# Designing a minibinder against a LIM domain protein from Acrobeloides nanus

A phenylalanine in a loop near the target's C-terminus stood out at this site, with several side chains of the binder's first helix gathered around it. The target was a LIM zinc-binding domain-containing protein from the nematode Acrobeloides nanus, and the binder was a helical minibinder of 90 residues.

Target sequence: MFCSGPTIRTCKICEDKIDVIDDKVMIEGHDLHKKCFTCAICDTQLKLGGCAEDKLLKRQFGLMYFCPTHMLLNRDQKLDLLKKRFPVLEHLD

Starting binder: SSRRARGLLRMMIVNALMRKIRRKMRRAGFRLSEGDFDRLREALRRVFGRALRKSMNLSKREVRDLTEEALREGLSPDDARRVIEILRAN

Here is the predicted structure of the unmutated complex.
């Protein structure tokens, strides 16, 4: 009997392997640990149907999601808060 | 967790730097293949993903490390040099 090995799933956020026993979220073709599916600003746990992306921030900085509170902010407000969480972003063009 | 925060920051830094490098290379008339940009992205990930960064100023060690990683990925010495110049300017 010929078998291929198990598919290795890698979390798009932390880049660690997602073990078979880990809870995972599959969204828009990406695999994430459930524990890594958090708001980019406040790190609160997200769930499908209760999050949003920002198209311009995704193009600039990559994959990120926002909680119901922070998804209501405009792009500049979100970015200001991201810079509070990650001050080094102030130095990126 | 710190691993989660580090991964997110790495992604943001690398994507922002790749956009800057693409823009600066285009404006200077240099053309890298998409494969070369993939090699560069990997080199950037390795250098800029080692810790939560507090500054975008490249130390002498980081310049050396990025040069070495770019060459290991298969970028030409000239392209690696151009990238370093872009990242150190302004």
């Amino acid at each position: 009997m010929f078998c291929s090995g198990p598919t290795i799933r890698t979390c798009k956020i932390c880049e660690d392997k997602i073990d078979v026993i880990d809870d995972k979220v599959m969204i828009e073709g990406h695999d994430l640990h459930k524990k890594c599916f958090t708001c980019a600003i406040c790190d609160t746990q997200l769930k499908l149907g209760g999050c949003a992306e920002d198209k311009l921030l995704k193009r600039q900085f990559g994959l990120m999601y926002f909680c119901p509170t922070h998804m209501l902010l405009n792009r500049d407000q979100k970015l200001d808060l991201l810079k509070k969480r990650f001050p080094v972003l102030e130095h990126l063009d | 967790s710190s691993r989660r925060a580090r991964g997110l920051l790495r992604m943001m830094i690398v994507n922002a730097l790749m956009r800057k490098i693409r823009r600066k290379m285009r404006r200077a008339g240099f053309r890298l293949s998409e494969g070369d940009f993939d090699r560069l992205r990997e080199a950037l990930r390795r250098v800029f993903g080692r810790a939560l960064r507090k500054s975008m100023n490249l130390s002498k060690r980081e310049v050396r490390d990025l040069t070495e990683e770019a060459l290991r990925e298969g970028l030409s010495p000239d392209d690696a040099r151009r990238v370093i110049e872009i990242l150190r300017a302004n």

That phenylalanine, the target's Phe86, formed a hydrophobic surface with Phe61, Met64, Val88, Leu89 and Leu92, flanked by the acidic loop residues Glu15, Asp16 and Asp43. All structures and effects here were computed, with each outcome resting on a model's assessment of the interface and none on experiment. Each design was compared with the baseline, the best binder up to that point.

## The first helix and its surroundings

The first design carried Lys54Arg, at a spot in the binder's second helix that grazed the target's Val88. It performed on a par with the starting binder in silico. The arginine also brushed the target's His91, but such glancing contacts probably contributed little.

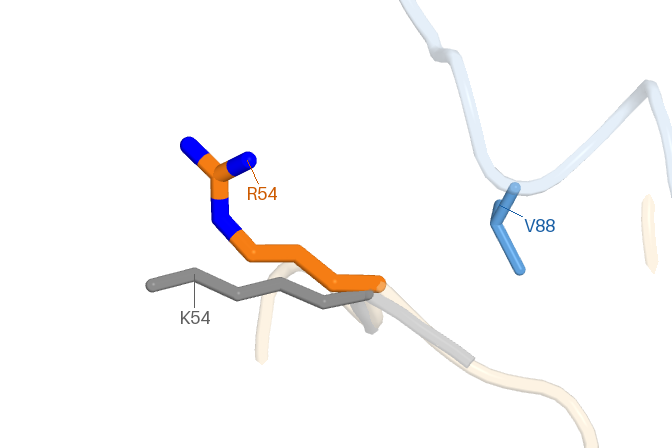
Lys54Arg beside the target's Val88, with the old side chain in gray, the new one in orange and target residues in blue. These views use one predicted model apiece and draw its polar contacts as dashes; the text counts only contacts that most of the models share.

Arg4Phe/Asn15Leu altered the first helix. Arg4 had formed a salt bridge with the target's Asp43, hydrogen-bonded to the Lys35 backbone and rested on Cys36 and Thr38, while Asn15 lay against the target's Phe61 and hydrogen-bonded to its backbone. The pair was predicted to weaken binding greatly. Phe4 kept only the target's Cys36, and Leu15 still touched Phe61, although the binder's Ala16 no longer did. Neither new side chain could hydrogen-bond, a plausible cost, but this design could not show which loss mattered.

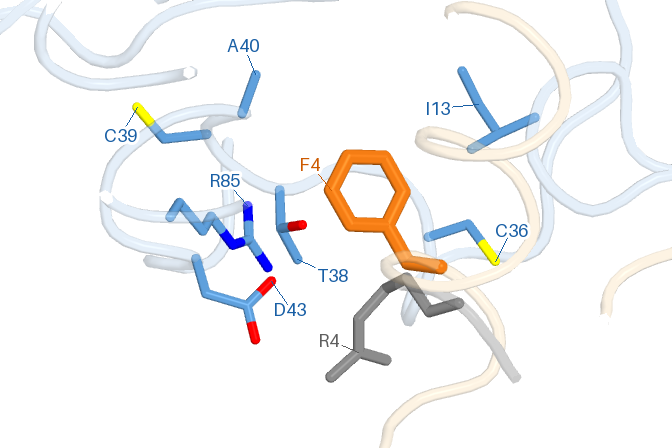
Arg4Phe among the target's Cys36, Thr38 and Asp43.

In Arg3Leu/Leu9Asn, the binder exchanged an arginine paired with the target's Asp16 and a leucine nestled among Phe86, Val88 and Leu89. This design underperformed the baseline by a wide margin in silico. Leu3 found no lasting partner, and Asn9 reached only the target's Phe86. A polar amide likely suited that greasy patch poorly, though the lost salt bridge may have contributed.

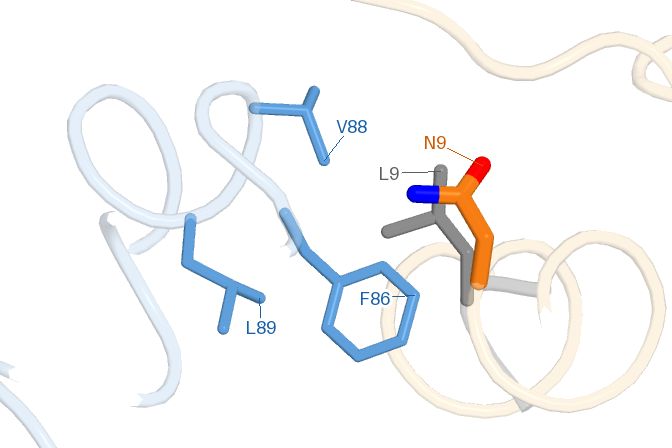
Leu9Asn facing the target's Phe86, Val88 and Leu89.

Asn15Ala/Arg19His changed the binder's hydrogen-bonding partner for the Phe61 backbone and an arginine that leaned on the target's Gln60. Predicted binding weakened sharply. The binder shifted its pose, bringing His19 onto the target's Leu92 and drawing Leu9 away from Phe86 and Val88. Ala15 still touched Phe61 but lacked the hydrogen bond, which may have helped hold the helix in register.

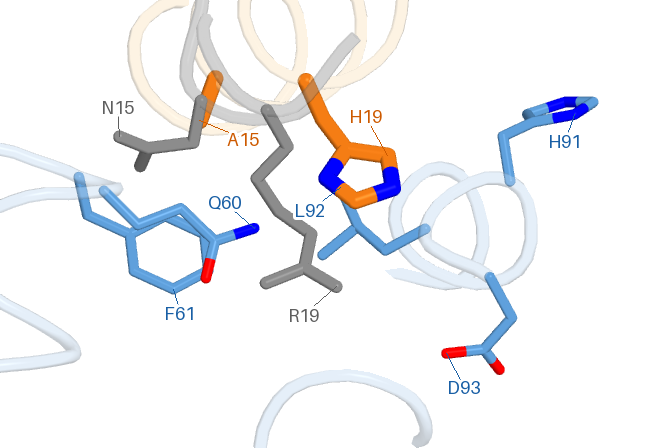
Asn15Ala/Arg19His near the target's Gln60, Phe61 and Leu92, with the old binder overlaid on the new pose.

## The second helix beside Val88

Arg53Met replaced a binder arginine that only skimmed the target's Val88. The design underperformed in silico. Methionine skimmed the same valine, so the contacts offered no explanation.

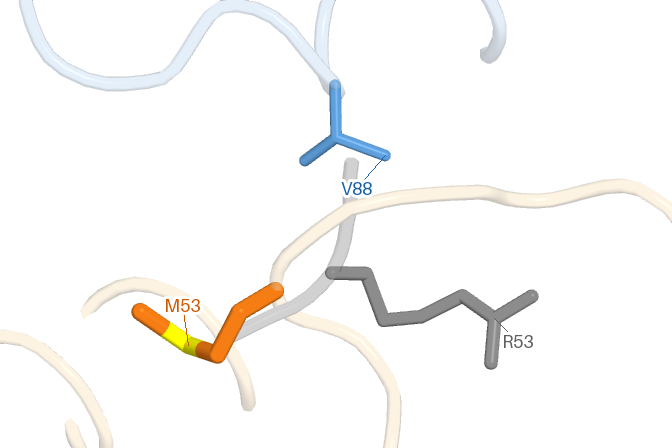
Arg53Met next to the target's Val88.

Arg53Lys kept the positive charge at that same marginal contact. It too was predicted to weaken binding. Lysine stayed in faint touch with the target's Val88, and charge alone evidently could not stand in for arginine.

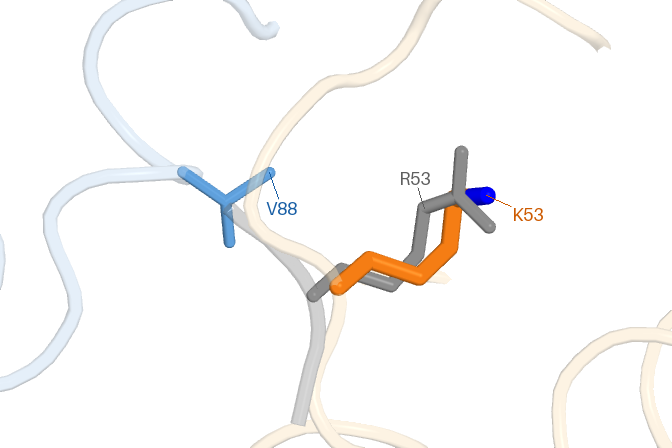
Arg53Lys next to the target's Val88.

## The hydrophobic center and the rim

Arg10Phe/Met12Phe targeted two different kinds of contact: the binder's Arg10 had paired with the target's Glu15, and Met12 sat among Phe61, Met64, Phe86 and Leu89. The result underperformed the baseline in silico. Phe10 hardly reached Glu15, while Phe12 retained all of methionine's partners. The binder's Ala16 also came off Phe61, and its Met56 off Val88. A rigid ring may have fitted the center less well than flexible methionine, or the missing charge may have been responsible.

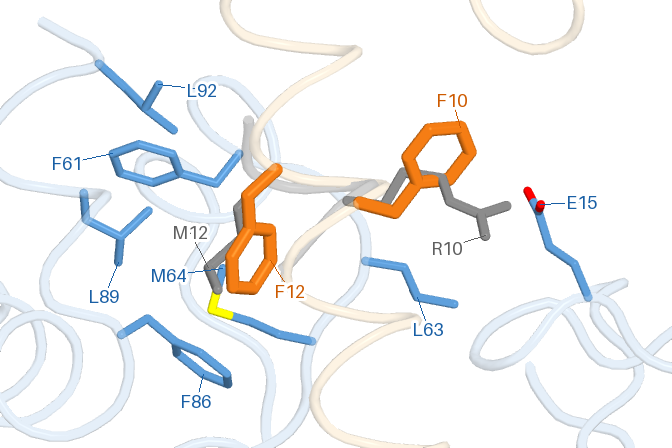
Arg10Phe/Met12Phe with the target's Glu15, Phe61, Met64, Phe86 and Leu89.

Ser1Lys changed the binder's N-terminal residue, which lay just within reach of the target's Asp43. Predicted binding was essentially unchanged. The lysine made no stable contact despite the nearby acid, perhaps because the chain end was too mobile.

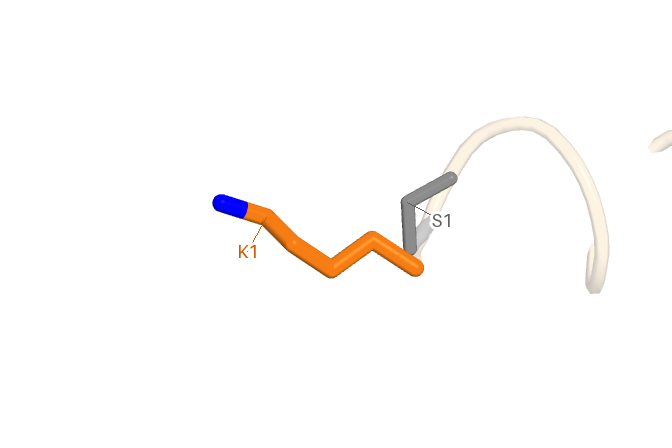
Ser1Lys, with no target residue near enough to appear.

Leu17Ala/Met56Gly trimmed two binder side chains. Leu17 had grazed the target's Leu92, and Met56, in a loop, had covered Val88, His91 and Leu92. Together the mutations were predicted to weaken binding. Ala17 lost touch with the target and Gly56 scarcely met His91, so the likely cost was reduced hydrophobic cover over this target helix.

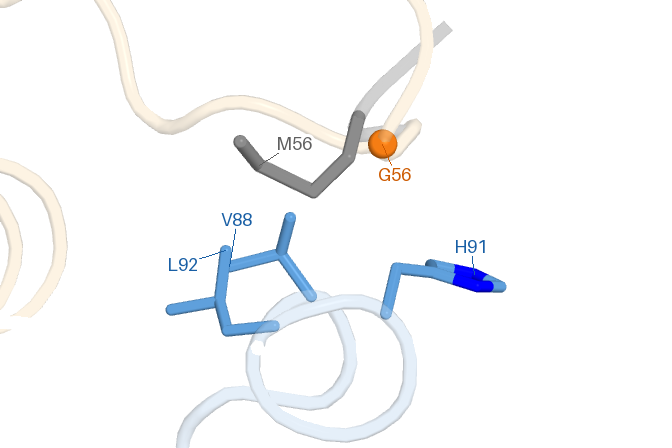
Met56Gly opposite the target's Val88, His91 and Leu92.

Arg4Phe then appeared alone, again replacing the binder's link to the target's Asp43, Lys35, Cys36 and Thr38. It matched the baseline in silico and was not retained. Phe4 lay on the target's Lys35 and Cys36 while the salt bridges rearranged, with the binder's Arg10 moving to Asp16 and Arg41 engaging Glu15. This suggested that the earlier large loss with Arg4Phe/Asn15Leu came from Asn15Leu, by itself or in combination.

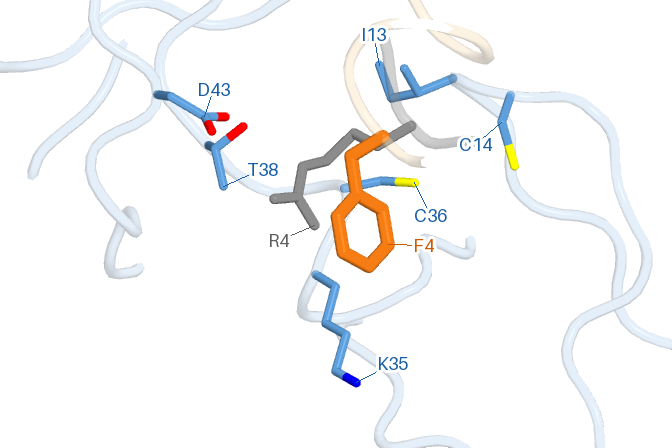
Arg4Phe with the target's Lys35, Cys36, Thr38 and Asp43.

Arg53Tyr put an aromatic ring in place of the binder arginine that brushed the target's Val88. The design underperformed in silico. Tyrosine made no persistent contact, so its nonpolar surface apparently went unused.

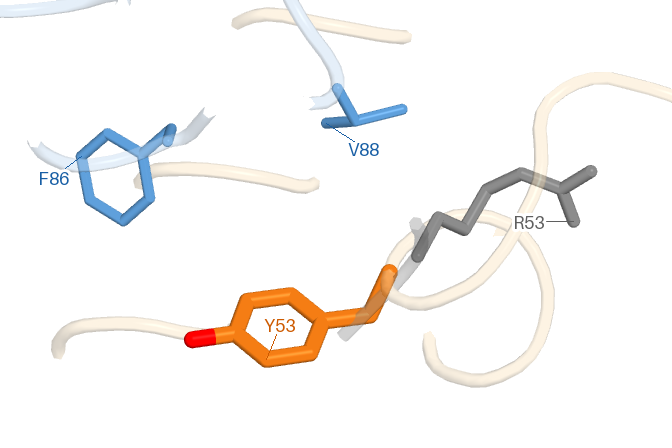
Arg53Tyr near the target's Phe86 and Val88.

In Ala5Ser/Ile13Leu, the binder's Ala5 had rested on the target's Phe86, and its Ile13 had lightly touched Val88 and Leu92. The model predicted weaker binding. Ser5 hydrogen-bonded to the target's Arg85 and Leu13 settled on Val88, but the binder's Met56 lost Val88 and His91. The new contacts may not have repaid the hydrophobic packing given up, and neither mutation was tested alone.

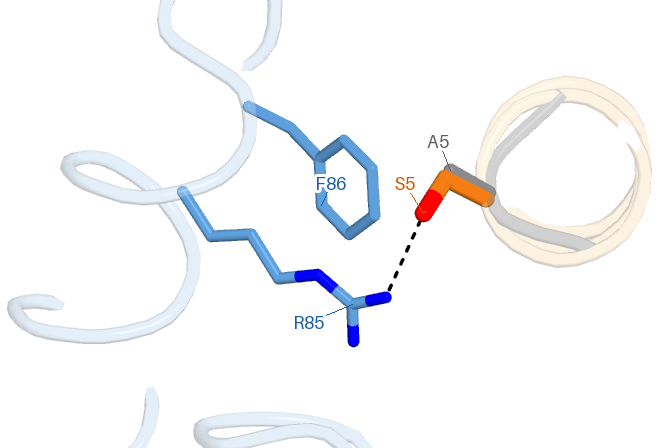
Ala5Ser beside the target's Arg85 and Phe86.

## The acidic loop and the charged positions

Gly7Arg added a side chain to the first helix where glycine had barely met the target's Ile13. It outperformed the starting binder in silico and became the new baseline. Arg7 lay against the target's Cys14 and formed a salt bridge with Asp16, despite the like charge of Lys35 nearby. The binder's Arg10 also paired with Asp16 as Arg3 let go, and Arg41 engaged Glu15. Reaching the acidic loop probably helped, as may replacing a glycine, which tends to destabilize helices.

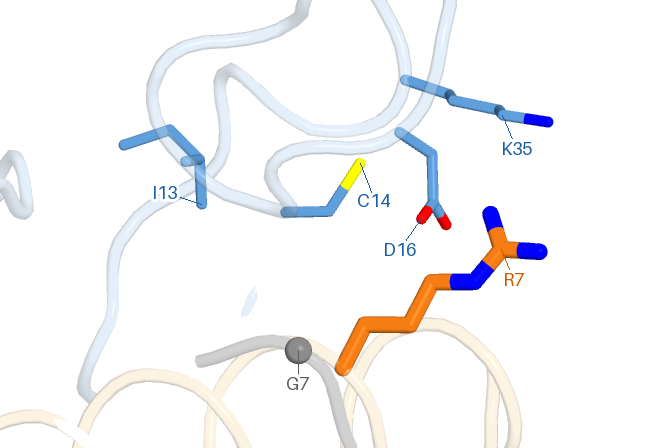
Gly7Arg among the target's Ile13, Cys14, Asp16 and Lys35.

Arg53Glu reversed the charge of the binder residue at the fringe of the target's Val88. This mutation was predicted to strengthen binding and was carried forward alongside Gly7Arg. Glu53 itself made no stable target contact. Elsewhere, the binder's Leu17 gained Leu92, Lys60 gained His91 and Arg4 regained the Lys35 backbone, while Met56 left Val88 and Leu92. Since methionine and tyrosine had underperformed on the earlier baseline, simply removing the positive charge seemed insufficient. An acid may have eased repulsion within this arginine-rich binder, but the contacts did not establish a cause.

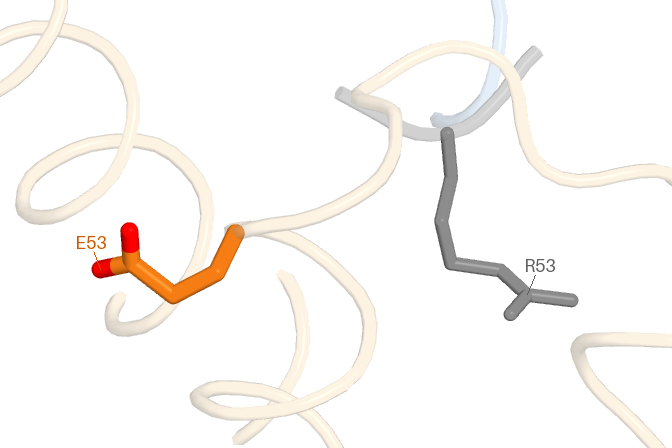
Arg53Glu, with the old binder overlaid on the new pose and no target residue close enough to draw.

Arg10Val removed the binder arginine that now shared the target's Asp16 with Arg7. Predicted binding held level, and the baseline stayed. Valine made no lasting contact, which suggested that this salt bridge was dispensable while Arg7 was present.

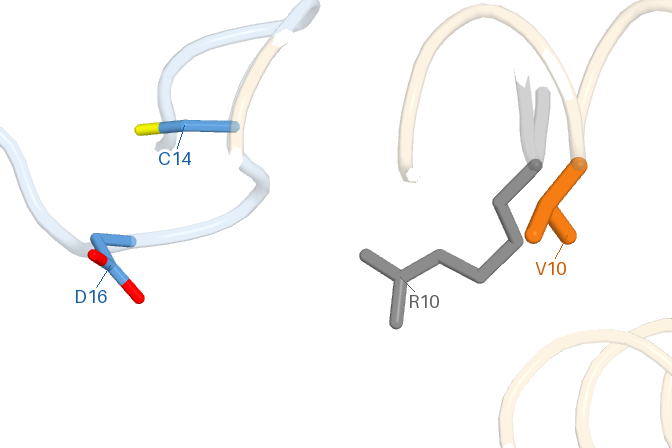
Arg10Val near the target's Cys14 and Asp16.

## The face running from Phe86 to Arg59

Leu9Phe enlarged the binder side chain seated among the target's Phe86, Val88 and Leu89. It underperformed in silico. The ring kept those partners, but the binder's Met11 moved from Gly62 toward Cys14 and Glu15, and Arg4 lost its hydrogen bond to Lys35. The extra bulk may have nudged the helix. Taken with the asparagine design, this pointed to a position sensitive to shape as well as polarity.

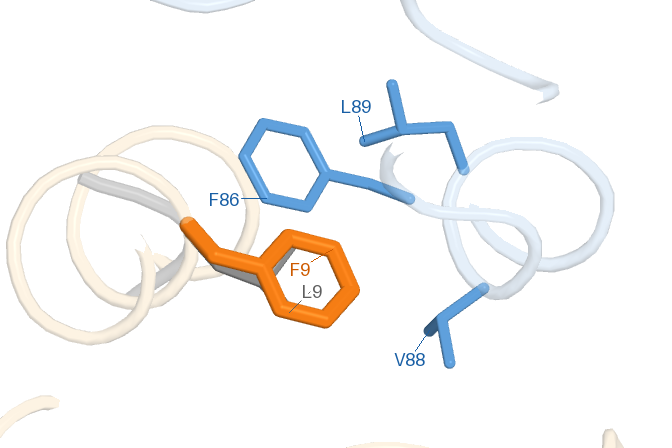
Leu9Phe against the target's Phe86, Val88 and Leu89.

Met11Arg/Leu58Pro changed a first-helix methionine lying on the target's Ile13 and Gly62, and a loop leucine lying on Val88. The design outperformed the baseline in silico, and both mutations were kept. Arg11 stretched along the target's Glu15, Gly62 and Leu63 and hydrogen-bonded to the Leu63 backbone. Pro58 stayed on Val88, and the binder's neighboring Asn57 gained a hydrogen bond to that valine's backbone. Arginine could have added a polar anchor and proline could have stiffened the loop, but their contributions were not separated.

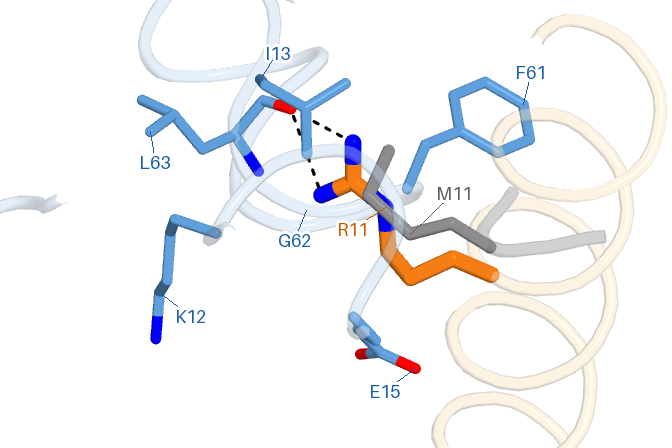
Met11Arg with the target's Ile13, Glu15, Gly62 and Leu63.

Arg19Gln neutralized a binder residue that rested on the target's Arg59, close to its like charge. There was no appreciable change in predicted binding, so Arg19 remained. Glutamine only brushed the target's Arg59 and Gln60, and any relief from repulsion may have been offset by lost packing.

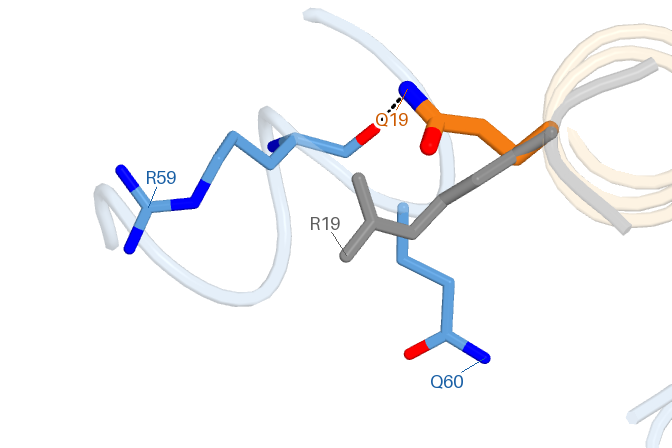
Arg19Gln beside the target's Arg59 and Gln60.

## The interface as a whole

The best design combined Gly7Arg/Met11Arg/Arg53Glu/Leu58Pro. It far outperformed the starting binder in silico, and its interface was predicted with confidence.

Final binder: SSRRARRLLRRMIVNALMRKIRRKMRRAGFRLSEGDFDRLREALRRVFGRALEKSMNPSKREVRDLTEEALREGLSPDDARRVIEILRAN

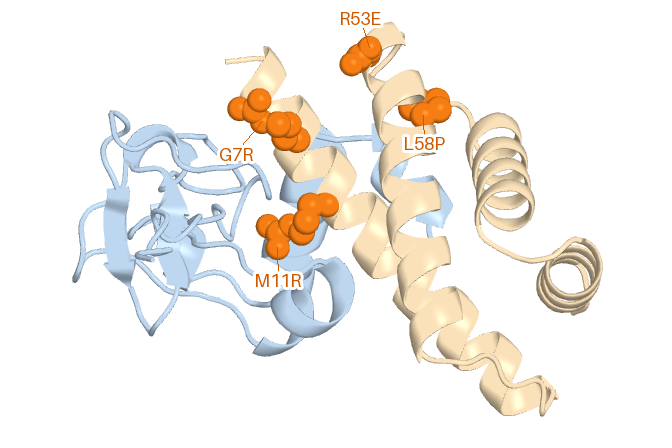
The final complex, with the target in pale blue, the binder in pale orange and the mutated side chains as orange spheres.

The predictions favored a first helix that covered the target's Phe61, Phe86, Val88 and Leu89 with nonpolar side chains: small Ala5, aliphatic Leu8 and Leu9, and flexible Met12. Phenylalanine at binder position 9 was disfavored, as were paired changes that put polar residues at 5 or 9, or a ring at 12. Asn15 appeared worth preserving for its hydrogen bond to the target's Phe61 backbone, since both designs that replaced it fell far behind, albeit with a second mutation present.

Along the target's acidic loop, the predictions favored arginine at binder position 7, reaching Asp16, and at position 11, reaching the Leu63 backbone, the latter tested only with Pro58. Not every salt bridge counted, as Arg4 and Arg10 could each be replaced with little effect.

Near the target's Val88, His91 and Leu92, the models preferred keeping the bulk of the binder's Leu17 and Met56 to trimming both. At binder position 53 they favored glutamate, which made no steady target contact, and disfavored methionine, lysine and tyrosine.